Client: The target is a BolA-like protein from Bdellovibrionales: MSTRDERILQALVELKPVDIKLVNDSHKHAGHTQHLGGAGFTGDTHYKLQIVSDLFKGVSRIDRQRMVMDLLKPEFASGLHALEIKARSPEEV

The starting nanobody is: QLQLVESGGGLVQAGGSMRLSCAASRNILFYTMGWHRQAPGKQRELVAKILVSSTYYADSVKGRFTISRDNTKNTVYLQMNSLKVEDTAVYYCAADDVTVPKQYWGQGTQVTVSS

The two are predicted to dock like this:
């Protein structure tokens, strides 16, 4: 588990998730990674996230993405390049 | 490899209480930890799960069971109150790694609720 993996998981606790899957997909994009101004960020750039929370009940898909993206703004500022998000309520699982 | 060991099961009268423990062989902070149960002739079902501090309960146990964790002991608990004969089952501890598709299971502990 990388340092970015841990920061992402910790930030997402604010959404009170009942389930998370966080896949580091960066190895599939090796060789095209850009430096974003910080040492140690070039290898963990692409992630897939599945998250399940009651806080998503009655919330549009766009707003669910916004809720996740707002919590992860520091990661995008420090080298996170791509994040695929599947955000569901428990009833939708 | 993560190893899970359940304890605390046994015989209890209906209306009674029992606490199950699941000791993990390493840090469980970023695992979804859960309790499942399997009654005779039935499929295994989820009872409760906890990720960090967020909890989920099956409808059949809401208000009676409480899942909790002690990360300093790498241990997850299931406090079972107001037990019913229908709660009789083998209870299994499970851990789901949040970063890879890997699930770990304990060997189970028997809970028998007598009327």
């Amino acid at each position: 588990m990388s340092t970015r993996d841990e920061r992402i998981l910790q930030a997402l606790v604010e959404l009170k998730p009942v389930d998370i899957k966080l896949v580091n997909d960066s190895h599939k994009h090796a060789g095209h990674t850009q430096h974003l101004g910080g040492a140690g960020f070039t290898g963990d750039t692409h992630y897939k996230l599945q998250i399940v929370s009651d806080l998503f009940k009655g919330v549009s898909r766009i707003d669910r993405q916004r809720m996740v993206m707002d919590l992860l703004k520091p990661e995008f500022a420090s080298g996170l390049h791509a994040l695929e998000i599947k955000a569901r309520s428990p009833e939708e699982v | 490899q993560l190893q899970l060991v359940e304890s605390g099961g046994g015989l209890v009268q209906a209306g009674g209480s029992m606490r199950l423990s699941c000791a993990a062989s390493r840090n469980i902070l970023f695992y979804t930890m859960g309790w499942h149960r399997q009654a005779p002739g039935k499929q295994r079902e989820l009872v409760a799960k906890i990720l960090v501090s967020s909890t989920y309960y099956a409808d059949s146990v809401k208000g009676r069971f409480t899942i909790s964790r002690d990360n300093t002991k790498n241990t997850v608990y299931l406090q079972m109150n107001s037990l019913k004969v229908e709660d009789t089952a083998v209870y299994y501890c499970a851990a789901d790694d949040v970063t890879v598709p890997k699930q770990y299971w304990g060997q189970g502990t028997q809970v028998t609720v007598s009327s």

Consultant: All structures and binding changes here are computed predictions, and none is measured.

Client: What is the net effect on binding of changing the binder's Lys49 to Val?

Consultant: A predicted net loss. In CDR2, Lys49 rests against the target's Val18 and forms a salt bridge with its Asp19. Valine is short and uncharged, so it cannot supply that bridge. The variant has no reliable placement on the target, which leaves this explanation tentative. The starting design remains the baseline.

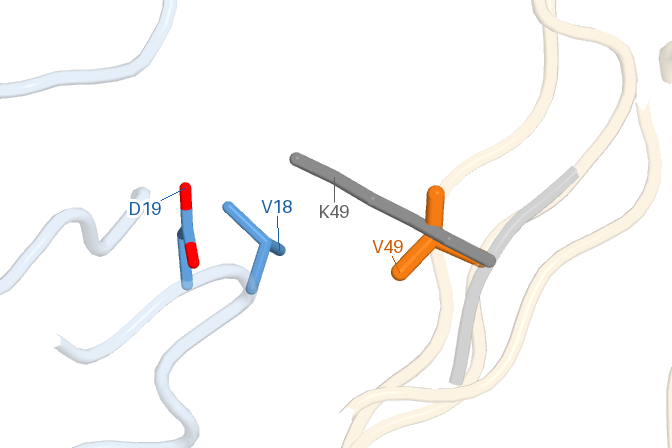
Lys49 to Val is overlaid on the earlier pose, with the old side chain gray, the new one orange, and target Val18 and Asp19 blue. The close-ups each come from a single predicted structure, whose polar contacts are dashed; only those that persist from model to model count as bonds in the text.

Client: How is Thr99 to Val expected to compare with the baseline?

Consultant: Binding is predicted to be impaired, so threonine stays. This CDR3 residue only grazes the target's Met1, Asp5, Leu9 and Leu22, and with valine the binding arrangement becomes uncertain. Valine has a similar shape but replaces a hydroxyl with a methyl, so polarity may matter here.

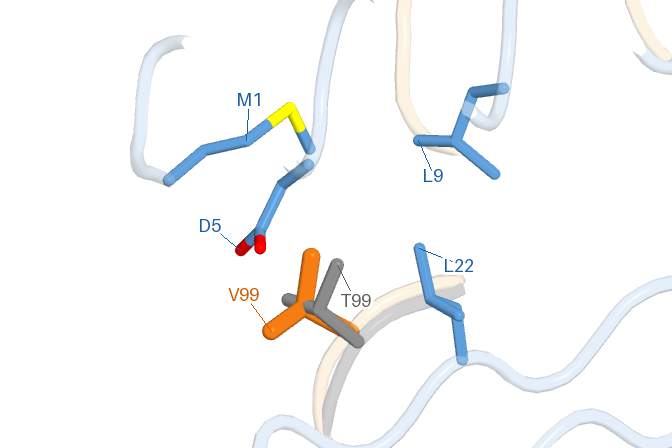
Thr99 to Val is overlaid on the earlier pose near target Met1, Asp5, Leu9 and Leu22.

Client: What's the likely effect of Phe30 to Gln?

Consultant: A gain in predicted binding, making this the new baseline. In CDR1, Phe30 lies against the target's Met1 and Leu9, while glutamine keeps only Met1. Elsewhere, binder Val52 now reaches target Leu9, and binder Ser54 hydrogen-bonds to the backbone of target Pro17. Removing the bulky ring may let CDR2 settle closer.

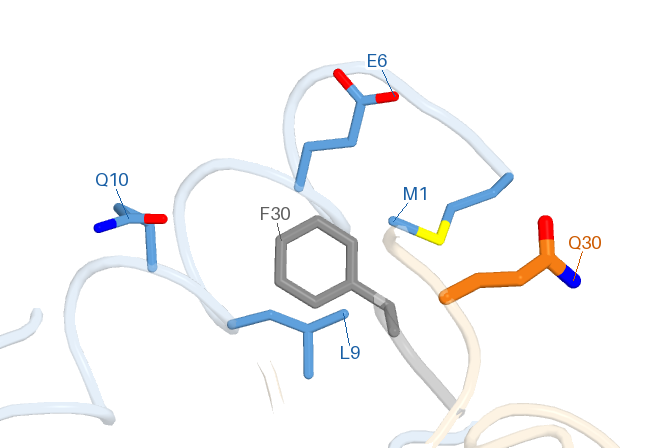
Phe30 to Gln is shown with target Met1, Glu6, Leu9 and Gln10.

Client: True or false: Leu51 to Val would outperform the baseline.

Consultant: True, it is predicted to bind better, and the mutation is kept. Leu51 in CDR2 touches the target's Pro17 and Ile20, and valine adds the strand residues between them, Val18 and Asp19. Binder Tyr56 gains contact with target Pro17 and hydrogen bonds to the Lys16 and Pro17 backbone, while binder Ser54 loses its hold on those residues. The shorter side chain plausibly fits closer to the strand.

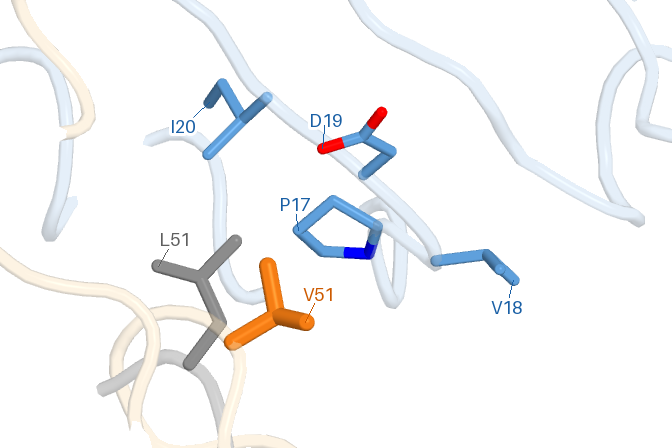
Leu51 to Val is shown with target Pro17, Val18, Asp19 and Ile20.

Client: What net effect does Tyr56 to Ile have?

Consultant: No net effect is predicted, and the baseline keeps tyrosine. Isoleucine at this CDR2 position still touches the target's Val18, but gives up the Pro17 contact and the backbone hydrogen bonds to Lys16 and Pro17. Those bonds apparently add little, perhaps because water can satisfy the same groups.

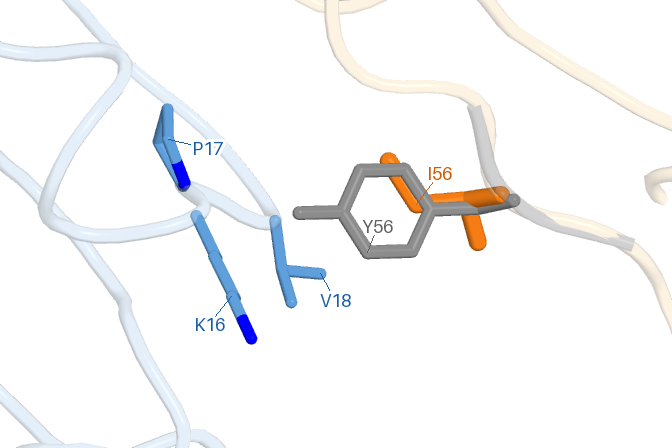
Tyr56 to Ile appears beside target Lys16, Pro17 and Val18.

Client: What is the expected outcome of Thr99 to Val on the present baseline?

Consultant: Predicted binding is again impaired, and the mutation is dropped. Both side chains merely brush the target's Leu22 and Val23, so the contacts don't explain the loss. Seeing it in two backgrounds does suggest that threonine offers something beyond its shape.

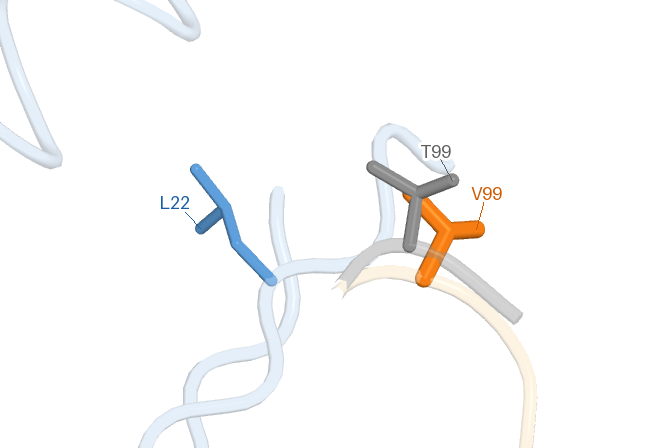
Thr99 to Val appears beside target Leu22.

Client: And the likely effect of Lys49 to Val on this baseline?

Consultant: A large predicted loss, so lysine stays. Here Lys49 leans on the target's Val18 and hydrogen-bonds to its backbone. The valine variant again cannot be placed with confidence. Lysine's polar partner differs between the two backgrounds, so the common requirement may be a long side chain with a tip that donates hydrogen bonds.

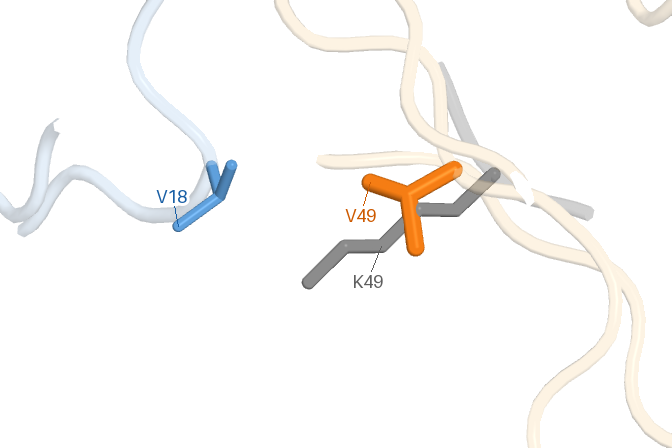
Lys49 to Val is shown next to target Val18.

Client: True or false: Gln30 to Leu would bind better than the baseline.

Consultant: True, by a large predicted margin, and it becomes the baseline. Glutamine touches the target's Met1, whereas leucine sits against Asp5, Glu6 and Leu9 on its helix. Binder Ser54 also regains target Lys16, and binder Val98 now nestles against target Leu22. Leucine probably suits the nonpolar surface formed by Leu9 and the carbon portions of the acidic side chains, without the bulk of a ring.

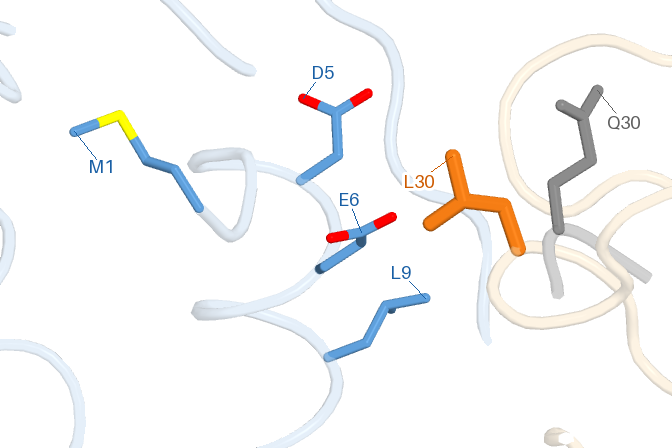
Gln30 to Leu is shown with target Met1, Asp5, Glu6 and Leu9.

Client: What is the net effect when the step is Val98 to Leu?

Consultant: A large net loss in computed binding, so valine is retained. Val98 in CDR3 fits among the target's Leu9, Ile20, Lys21 and Leu22, with a hydrogen bond between its backbone and that of Leu22. Leucine keeps the bond but loses the close fit against Lys21 and Leu22. Binder Leu30 also loses target Leu9, and binder Lys49 no longer rests on target Val18. The extra carbon may wedge a tight interface apart.

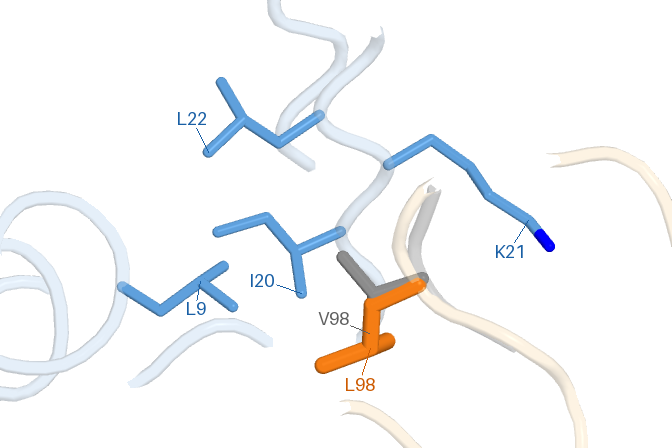
Val98 to Leu appears among target Leu9, Ile20, Lys21 and Leu22.

Client: How should Leu30 to Met fare against the baseline?

Consultant: Binding is expected to be comparable, and leucine stays. Methionine meets the same target residues, Asp5, Glu6 and Leu9. A flexible, nonpolar side chain of similar volume seems able to do the same job on this helix.

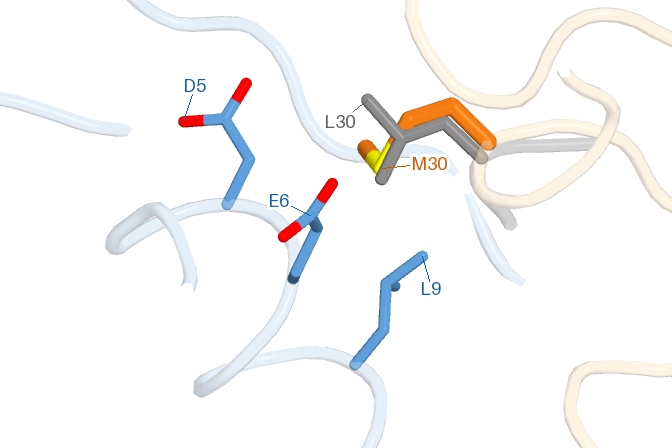
Leu30 to Met is shown with target Asp5, Glu6 and Leu9.

Client: What's Leu29 to Arg likely to do?

Consultant: It gives a predicted gain and is carried forward. Leu29 in CDR1 rests against the target's Glu6, while arginine only skims Glu6 and Leu9, so closer contact doesn't explain it. A positive charge may suit the acidic stretch of this helix, and arginine tolerates exposure to water better than leucine, but no salt bridge appears in this variant.

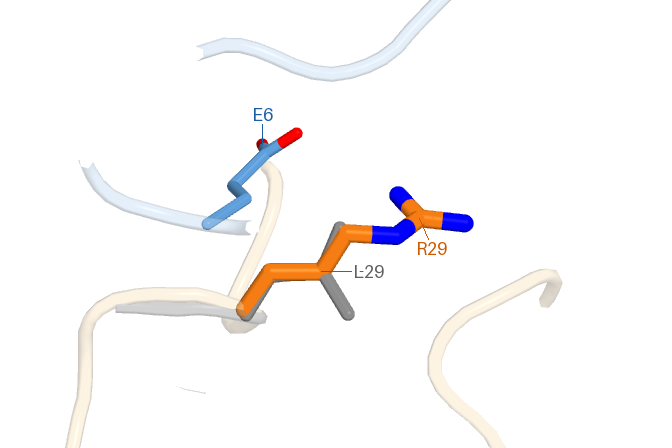
Leu29 to Arg appears next to target Glu6.

Client: True or false: Leu30 to Tyr would outperform that baseline.

Consultant: False, it is predicted to bind far worse and is set aside. Tyrosine keeps the target's Glu6 and Leu9 but trades Asp5 for Met1, and binder Val98 loses its snug contact with target Leu22. A rigid ring against the helix may disturb how CDR3 sits on the strand.

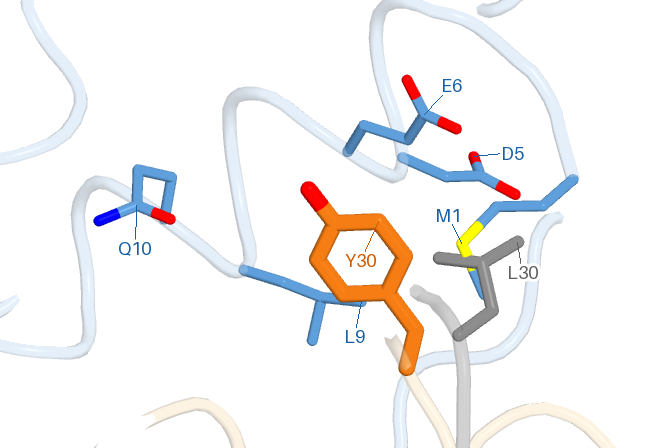
Leu30 to Tyr is shown with target Met1, Asp5, Glu6, Leu9 and Gln10.

Client: What net change comes from Leu30 to Phe?

Consultant: A large predicted loss, leaving the baseline unchanged. Like leucine, phenylalanine touches the target's Asp5, Glu6 and Leu9, and binder Arg29 even gains a salt bridge to Glu6. However, binder Ser54 comes away from target Lys16, and binder Val98 no longer presses against target Leu22. Since tyrosine fares similarly, the ring is a likelier cause than tyrosine's hydroxyl.

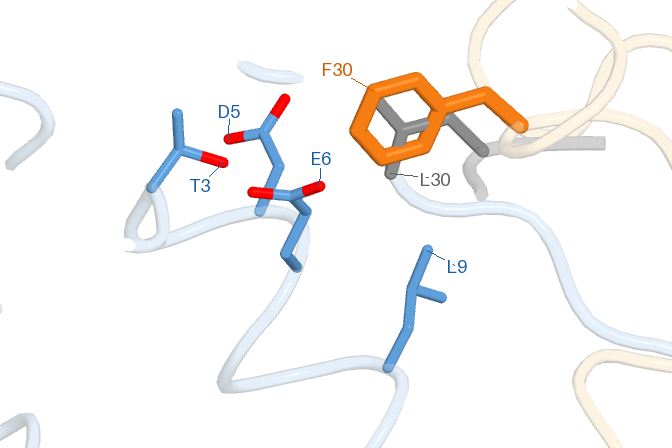
Leu30 to Phe appears beside target Thr3, Asp5, Glu6 and Leu9.

Client: What outcome is expected for Val52 to Leu?

Consultant: Predicted binding is greatly impaired, so valine stays. Val52 in CDR2 contacts Leu9 and Val13 on the target's helix. Leucine keeps these and extends to Pro17 and Ile20, but binder Leu30 loses target Asp5, and binder Val98 loses its packing against target Leu22. The larger side chain seems to gain local contacts at the expense of the overall fit.

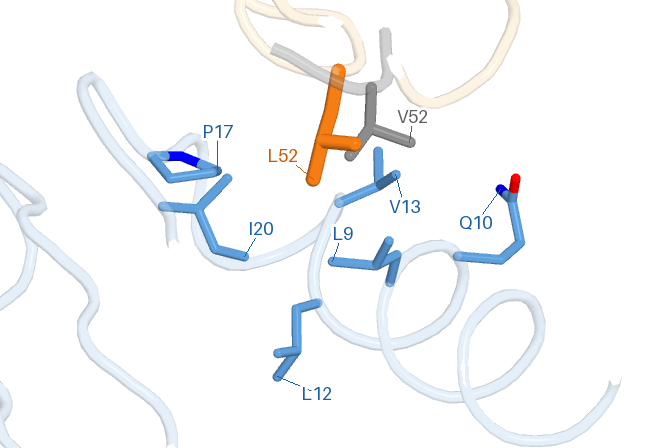
Val52 to Leu is shown with target Leu9, Gln10, Leu12, Val13, Pro17 and Ile20.

Client: True or false: Leu30 to Trp would beat the baseline.

Consultant: False, its modelled binding is far weaker, and leucine is retained. Tryptophan keeps the target's Leu9 but leaves Asp5 and Glu6 for Met1, Gln10 and Val13. The nanobody shifts, and its Lys49, Val51 and Val52 lose their packing against target Val18, Ile20 and Leu9, respectively. The double ring appears too large to fit without displacing CDR2.

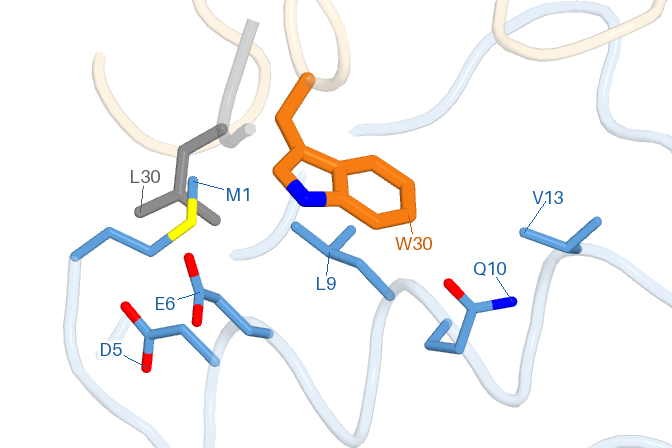
Leu30 to Trp appears with target Met1, Asp5, Glu6, Leu9, Gln10 and Val13.

Client: What is the net effect of Thr99 to Asp?

Consultant: A large net loss is predicted, so threonine stays. It lightly touches the target's Asp5, Leu22 and Val23, while aspartate grazes Leu22, Val23 and Asn24. Binder Arg29 gains a salt bridge to target Glu6, but binder Leu30 and Val98 both lose target Leu9, and binder Ser54 loses target Lys16. Repulsion from target Asp5 could contribute, though it cannot explain why uncharged valine also fares worse here.

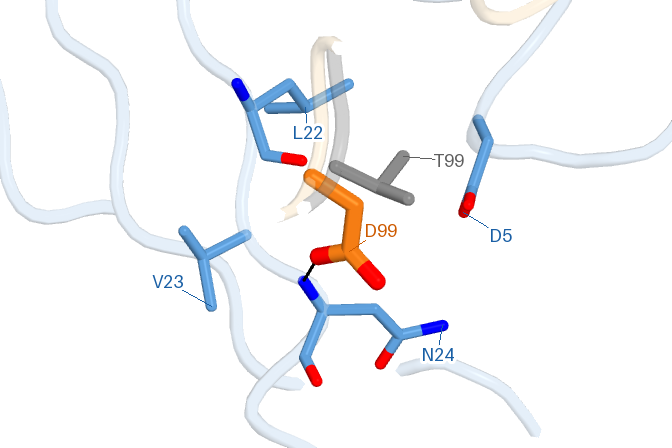
Thr99 to Asp is shown with target Asp5, Leu22, Val23 and Asn24.

Client: Which design comes out best overall?

Consultant: The one that differs from the start by Leu29 to Arg, Phe30 to Leu and Leu51 to Val. It is predicted to bind far better than the start, with a confidently modelled interface. Its sequence is: QLQLVESGGGLVQAGGSMRLSCAASRNIRLYTMGWHRQAPGKQRELVAKIVVSSTYYADSVKGRFTISRDNTKNTVYLQMNSLKVEDTAVYYCAADDVTVPKQYWGQGTQVTVSS

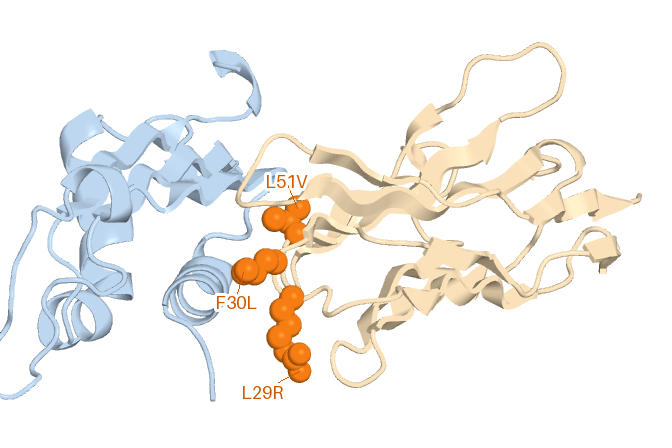
The whole final complex shows the target in pale blue and the binder in pale orange, with side chains that differ from the start as orange spheres.

Client: So what does this target want from a binder?

Consultant: The predictions favor modestly sized nonpolar side chains fitted against its helix and neighboring strand. Binder position 30 prefers leucine or methionine against target Asp5, Glu6 and Leu9. Valine beats leucine at binder position 51, along target Pro17, Asp19 and Ile20, at 52, against target Leu9 and Val13, and at 98, between target Leu9 and the strand.

Around that core, they favor binder Lys49, which hydrogen-bonds to the backbone of target Val18, along with arginine at 29 and threonine at 99, despite their light contacts. The backbones of binder Asp97 and Val98 hydrogen-bond to target Lys21 and Leu22, respectively, and binder Ser54 touches target Lys16. Binder position 56 accepts tyrosine or isoleucine.

In the binder, the predictions argue against aromatic rings at 30, extra bulk at 51, 52 or 98, valine at 49, and valine or aspartate at 99. An added contact or salt bridge does not appear to make up for loosening the fit around the target's Leu9 and Leu22.